Mutating a minibinder against ribosomal protein mL53

The target was large ribosomal subunit protein mL53 from Schizosaccharomyces pombe.

Target sequence: MIFGYINKLSILNVNPFSKASQSAKLLLAVASKETSNSLYGLNLITSLASKDTNSKPSVEVVYKDGKKLTVDPTKMNIGRLTELIDDYSKTLKFKEMMQK

Starting binder: SSPEEDENFVDWLMHIRKNLSDKTIVNFLMNNPIWRRVFKDFLEKLEKRKRSKKQEIIVEFLKKILGRAERELAAAQ

In silico complex, binder last:
């Protein structure tokens, strides 16, 4: 997964015990490993599902150029979730290379 | 939570135990008090019942990382 073009990753309203939150929990693990190993200062935010707000799980990405992506993690596995997040990071990487 | 839900969380805990360093997990718990509460509550739940071999591994893991996170938070005061 490409983290170098991401400012903020938000993994919100996770139910730790639910299989429906599996991809969100796995993304949290991948991102937590990266923040330990990386110098890029990724702002990683997570929250737990609340009974009171009837909240749905959500993954929100803010890229270095300010673009925002919101994804429903319950609709896909970790592989697909990673692909969606990486798609825009790859366009930013290409733009950076062309601006040399 | 149900036994099936508990097993889903145990499997995820086994995953992070295998794939993340203790330092990474401790820092995560220090920065996320609500997650730290979830880990602590689950440890207390497991301590009150007969456990599988996998659950025993998780009990020892949770004791270690929660203990370290609490000591580091106290030192940062």
């Amino acid at each position: 997964m490409i983290f170098g073009y991401i400012n903020k990753l938000s993994i919100l309203n996770v139910n730790p015990f639910s299989k429906a939150s599996q991809s969100a929990k796995l993304l949290l693990a991948v991102a937590s490993k990266e923040t330990s190993n990386s110098l890029y200062g990724l702002n990683l935010i997570t929250s737990l599902a609340s009974k009171d707000t009837n909240s749905k799980p959500s993954v929100e990405v803010v890229y270095k150029d300010g673009k925002k992506l919101t994804v429903d993690p319950t609709k896909m596995n970790i592989g697909r979730l990673t692909e969606l997040i990486d798609d825009y990071s790859k366009t930013l990487k290409f733009k950076e290379m062309m601006q040399k | 939570s149900s036994p099936e839900e508990d097993e889903n969380f145990v499997d995820w805990l086994m995953h992070i135990r295998k794939n993340l360093s203790d330092k990474t997990i401790v820092n995560f718990l220090m920065n996320n008090p609500i997650w730290r509460r979830v880990f602590k509550d689950f440890l207390e739940k497991l301590e009150k019942r007969k456990r599988s071999k996998k659950q025993e591994i998780i009990v020892e893991f949770l004791k270690k990382i929660l203990g370290r996170a609490e000591r580091e938070l106290a030192a940062a005061q």

All structures and binding changes described here were predicted by computation, not measured.

1. The predicted outcome of H15L, I65V and R68E for target engagement was a loss, so the starting design stayed. In helix 1, Leu15 touched target Leu26 as histidine had, while positions 65 and 68 in helix 4 made no lasting contact. Binder Thr24 lost its hydrogen bond to target Ser36, which may have contributed.

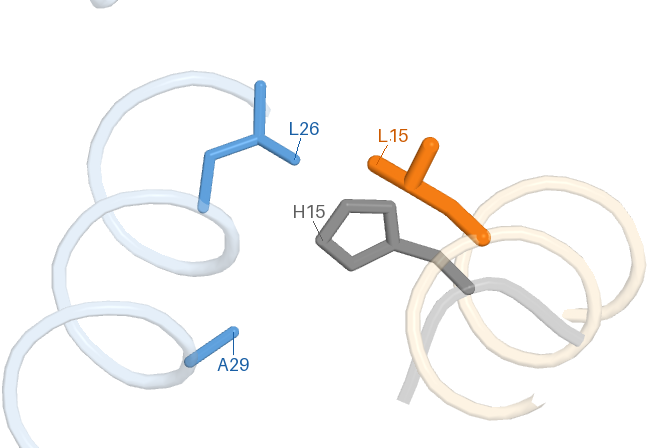
H15L beside target Leu26 and Ala29, with the old side chain gray, the new one orange and target residues blue. Here and below, any dashes link polar atoms that lie close in one sampled model; only those that persist from model to model count as bonds in the text.

2. With K40R, the binder was expected to bind much as before, and the mutation was dropped. The swap preserved a positive charge in helix 3, where neither side chain steadily reached the target.

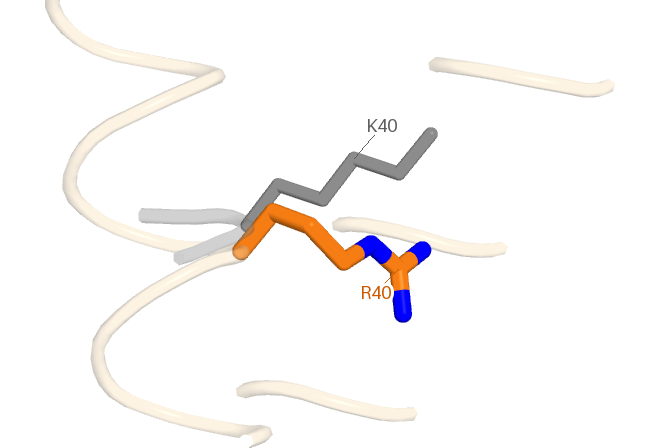
K40R, with no target residue close enough to draw.

3. The I34V mutant was compared with the starting design, and its predicted binding was judged better, making it the best design so far. Both side chains in helix 3 rested against target Leu48. Valine, shorter by a carbon, may have fitted more comfortably, but the unchanged contacts did not explain the gain.

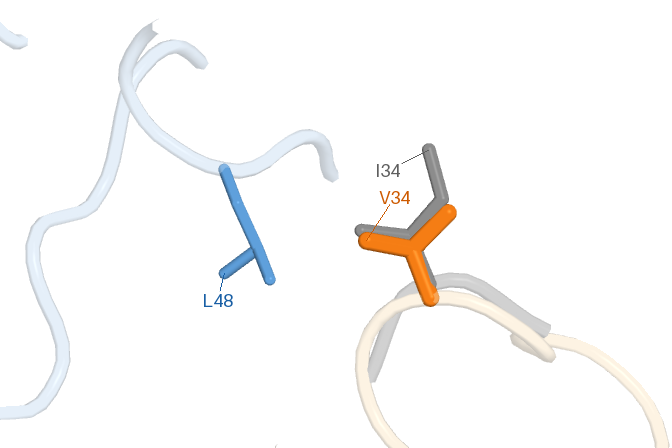
I34V beside target Leu48.

4. Under F9M, N19Y and F42L, modelled affinity went down, and all were discarded. In helix 1, Met9 still met target Pro16 and Phe17, and Tyr19 spread over target Ala29, Val30 and Lys33. Leu42 in helix 3, however, only grazed target Phe17. Removing aromatic rings around this target loop may have outweighed the tyrosine's added packing.

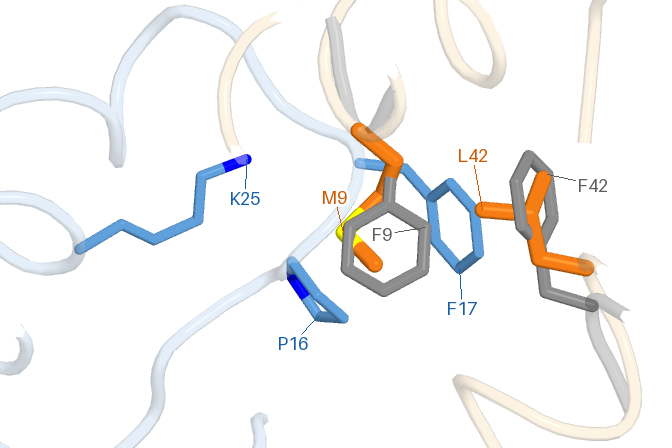
F9M and F42L with target Pro16, Phe17 and Lys25.

5. For T24L, V34M and V38W, the computed outcome was a loss of binding, so none was kept. Leu24 in helix 2 could not make threonine's hydrogen bond to target Ser36. In helix 3, Met34 nearly lost target Leu48, while bulky Trp38 extended its reach to target Leu48 through Lys51. A wider footprint did not guarantee a better fit.

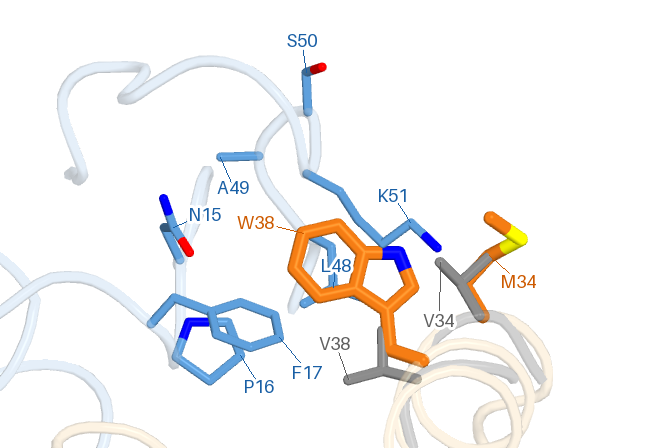
V38W and V34M with target Asn15 to Phe17 and Leu48 to Lys51.

6. With H15Y, M30K and K40R, the binder was predicted to hold the target about as before, and the mutant was set aside. The larger Tyr15 ring reached target Ala29 as well as Leu26, without evident benefit in this combination. Binder Lys30, in helix 2, and Arg40 stayed off the interface.

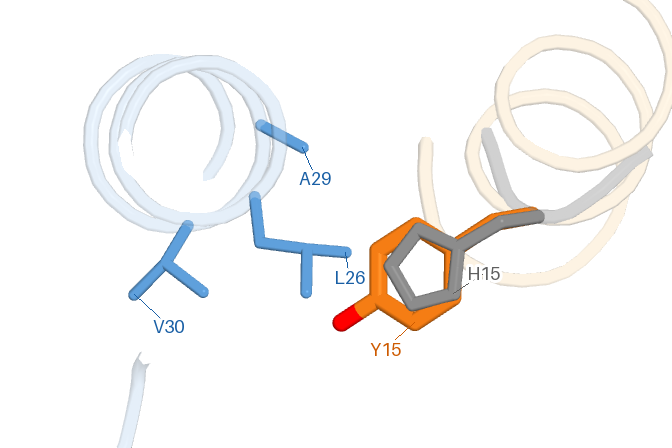
H15Y beside target Leu26, Ala29 and Val30.

7. The E5Y mutant was judged equivalent to the best design so far in predicted binding and was not retained. In helix 1, Tyr5 kept glutamate's contact with target Phe17, touched Ser18 and hydrogen-bonded to Asn15. Binder Ser1 lost target Phe17 and binder Asn8 switched hydrogen-bond partners, so gains and losses may have cancelled.

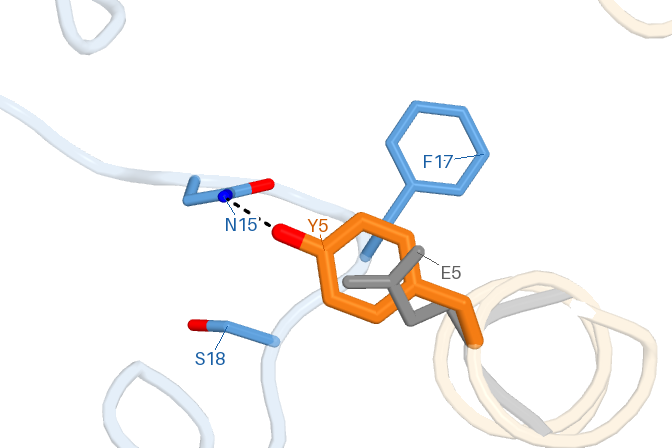
E5Y with target Asn15, Phe17 and Ser18.

8. Under H15Y, V38F and R68E, predicted affinity rose slightly, and all three joined I34V in the best design so far. Phe38 kept valine's contacts with target Pro16 and Phe17 and added Leu48, plausibly bridging these nonpolar surfaces. Tyr15 again reached target Ala29, and Glu68 had no steady partner. Binder Asn8 traded hydrogen bonds with target Gln22 and Lys25 for one to the Phe17 backbone. No single mutation could be credited.

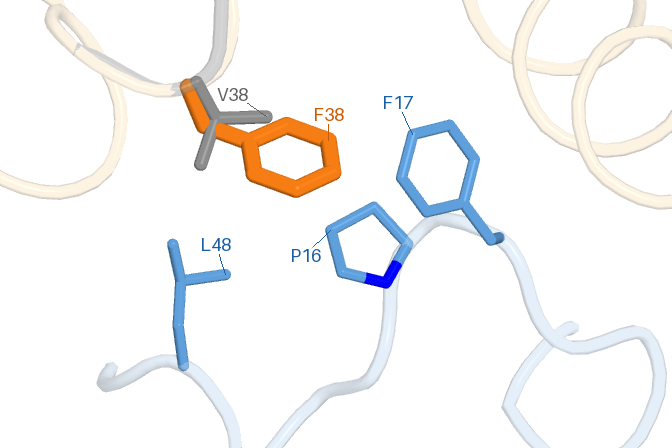
V38F with target Pro16, Phe17 and Leu48.

9. The outcome of Y15T was a loss of predicted binding, so tyrosine stayed. Its ring had lain across target Leu26 and Ala29, whereas threonine merely brushed Leu26. The short, branched side chain probably lacked the reach for this target helix.

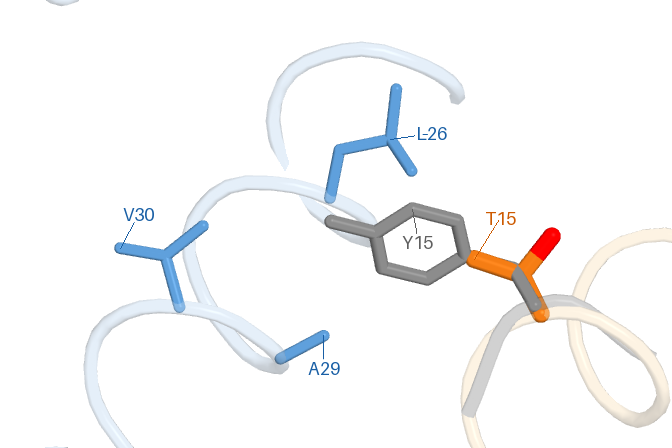
Y15T beside target Leu26, Ala29 and Val30.

10. With S1I, N8Q and F9M, the binder was expected to bind far less avidly, and the mutant was rejected. The N-terminal Ile1 and Met9 kept their predecessors' partners, but the longer Gln8 in helix 1 lost the hydrogen bond to target Phe17. Binder Trp35 also lost its bond to target Thr46. Both mutants containing F9M had now fared badly, suggesting without proving that the ring mattered.

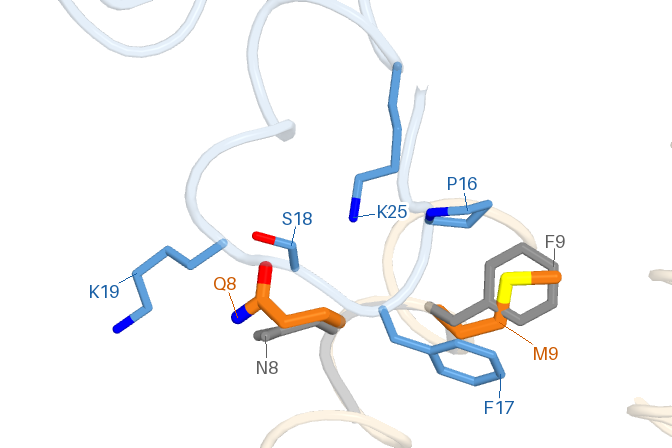
N8Q and F9M with target Pro16 to Lys19 and Lys25.

11. The I65V mutant was weighed against the best design so far, and its computed binding was judged equivalent. Neither side chain at this helix 4 site engaged the target. A salt bridge appeared between binder Glu4 and target Lys19 without net benefit, and isoleucine was retained.

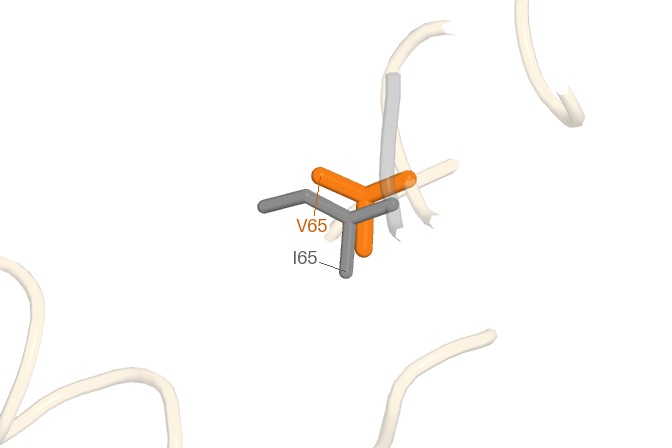
I65V, with no target residue near enough to show.

12. Under S1M, predicted affinity fell, so serine remained. Ser1 had rested against target Phe17, but methionine found no stable contact. A long, flexible side chain may have been harder to settle at the end of the chain.

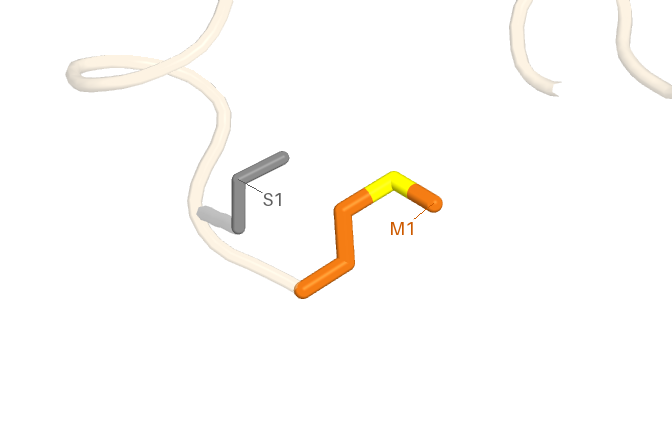
S1M, with the old binder laid onto the new pose and no target residue close enough to draw.

13. The modelled outcome of T24V, V34Q and F38V was essentially no change in binding, and the mutant was not adopted. Val24 kept target Ser32 but lost Ser36, Gln34 still touched target Leu48, and Val38 no longer reached it. Binder Asn8 regained its bonds to target Gln22 and Lys25, perhaps compensating.

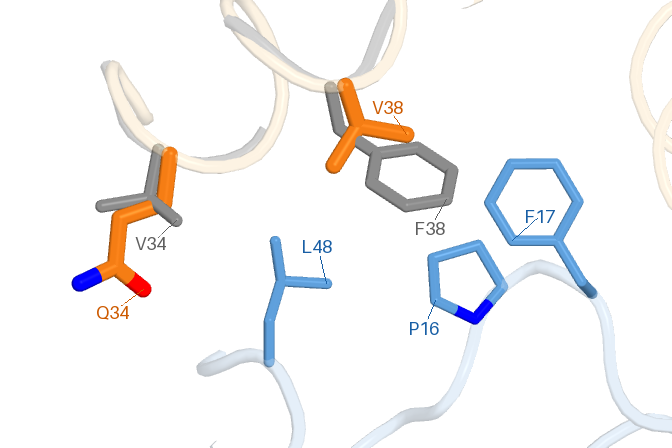
F38V and V34Q with target Pro16, Phe17 and Leu48.

14. With N8W, the binder was predicted to bind about as avidly as before, so asparagine stayed. Tryptophan gave up the backbone hydrogen bond to target Phe17 and lay against Ser18, Lys19 and Gln22. Broader packing apparently made up for the polar contact.

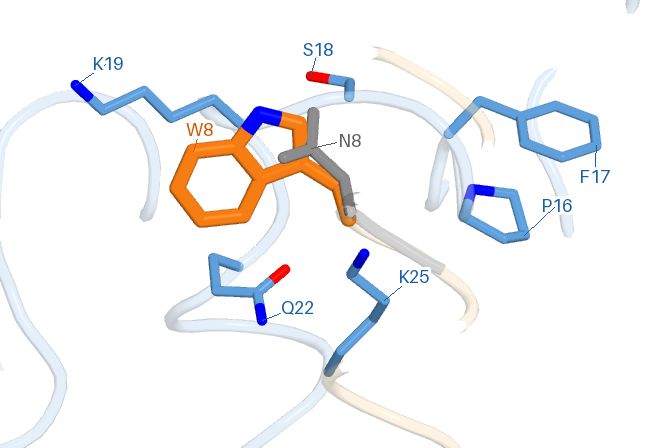
N8W with target Pro16 to Lys19, Gln22 and Lys25.

15. The mutant carrying Y15H, T24V and V34Q was judged slightly better in predicted binding and became the best design so far. His15 gave up target Ala29, and Val24 touched target Ser32 and Ser36 without threonine's hydrogen bond. Gln34 kept its packing against target Leu48 while its amide bonded to that residue's backbone. This bond was absent in mutant 13, which had Val38, so Phe38 may have helped position the glutamine.

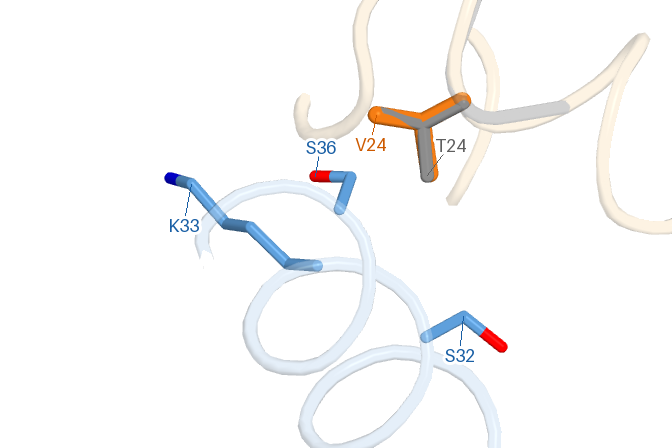
T24V beside target Ser32, Lys33 and Ser36.

16. Under E5V, F9I and F38Y, computed affinity dropped steeply, and none was kept. Each replaced residue had touched target Phe17. The mutant could not be placed reliably on the target, so disruption around that ring was only a plausible explanation.

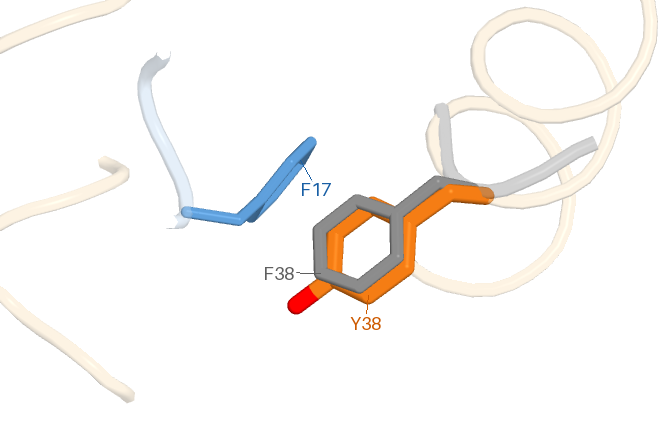
F38Y near target Phe17, with the old binder laid onto the new pose.

17. For V24E, N31K and F38V, the predicted outcome was little change in engagement, and the best design so far stood. Glu24 left target Ser32 but formed a salt bridge with Lys33 and a hydrogen bond to Asn37. Lys31 in helix 2 skimmed target Thr35, and Val38 lost target Leu48. The new polar contacts may have done little more than repay the cost of shedding water.

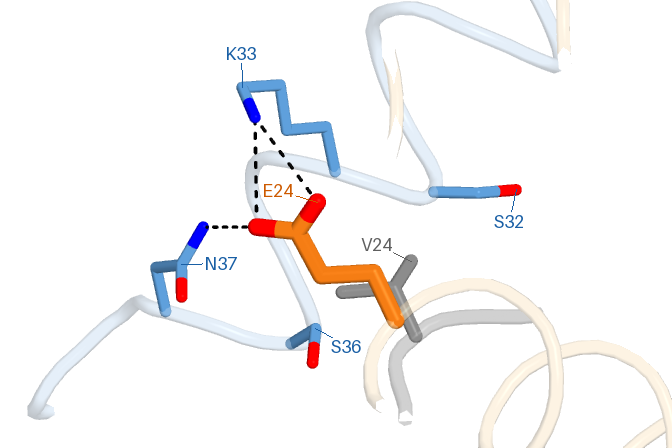
V24E with target Ser32, Lys33, Ser36 and Asn37.

18. With Q34S, R37I and F38V, the binder was expected to bind much as before, and the mutations were not carried forward. Ser34 touched target Leu48 without the backbone bond, Val38 fell short of it, and position 37 in helix 3 remained uninvolved. Binder Asn8 again bonded to target Gln22 and Lys25, possibly offsetting the losses.

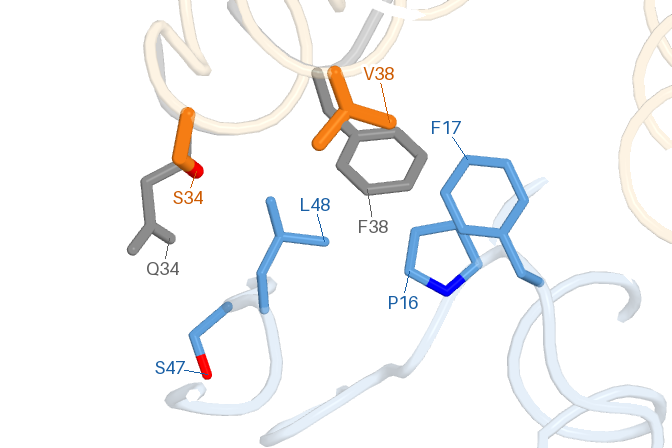
F38V and Q34S with target Pro16, Phe17, Ser47 and Leu48.

The best design overall was mutant 15, which differed from the start by T24V, I34Q, V38F and R68E and was predicted to bind far better.

Final binder: SSPEEDENFVDWLMHIRKNLSDKVIVNFLMNNPQWRRFFKDFLEKLEKRKRSKKQEIIVEFLKKILGEAERELAAAQ

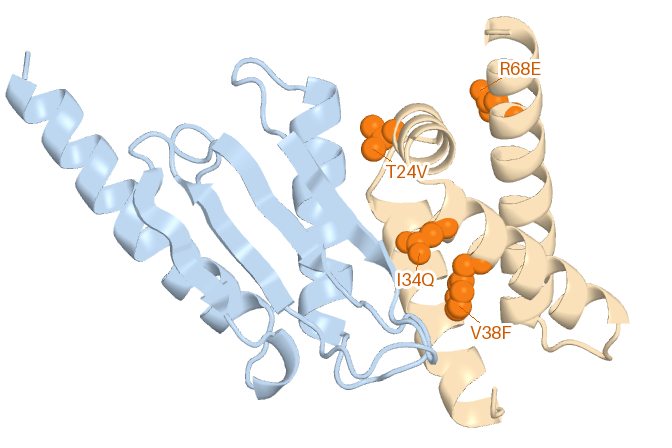
The final complex, with the target pale blue, the binder pale orange and side chains that differ from the start as orange spheres.

The predictions favored a binder that surrounded target Pro16 and Phe17 with aromatic rings at Phe9, Phe38 and Phe42, flanked by Glu5 and a small Ser1, although valine at 38 was tolerated in several combinations. Binder Trp35 linked this loop to target Leu28, Thr46 and Leu48, while binder Trp12, Leu20 and Phe28 lined the target helix. These four were never mutated, so their importance was inferred from contacts alone.

At binder position 34, the predictions preferred valine to isoleucine, and glutamine served well alongside Phe38. Position 15 did best with a histidine or tyrosine ring. Position 8 accepted asparagine or tryptophan, and position 24 threonine, valine or glutamate. The changes to avoid were threonine at 15, methionine at 1 and, on evidence from combined mutations only, removing the rings at 9 and 42 or enlarging 24, 34 and 38 together. Extra contacts at the rim did not reliably improve predicted binding.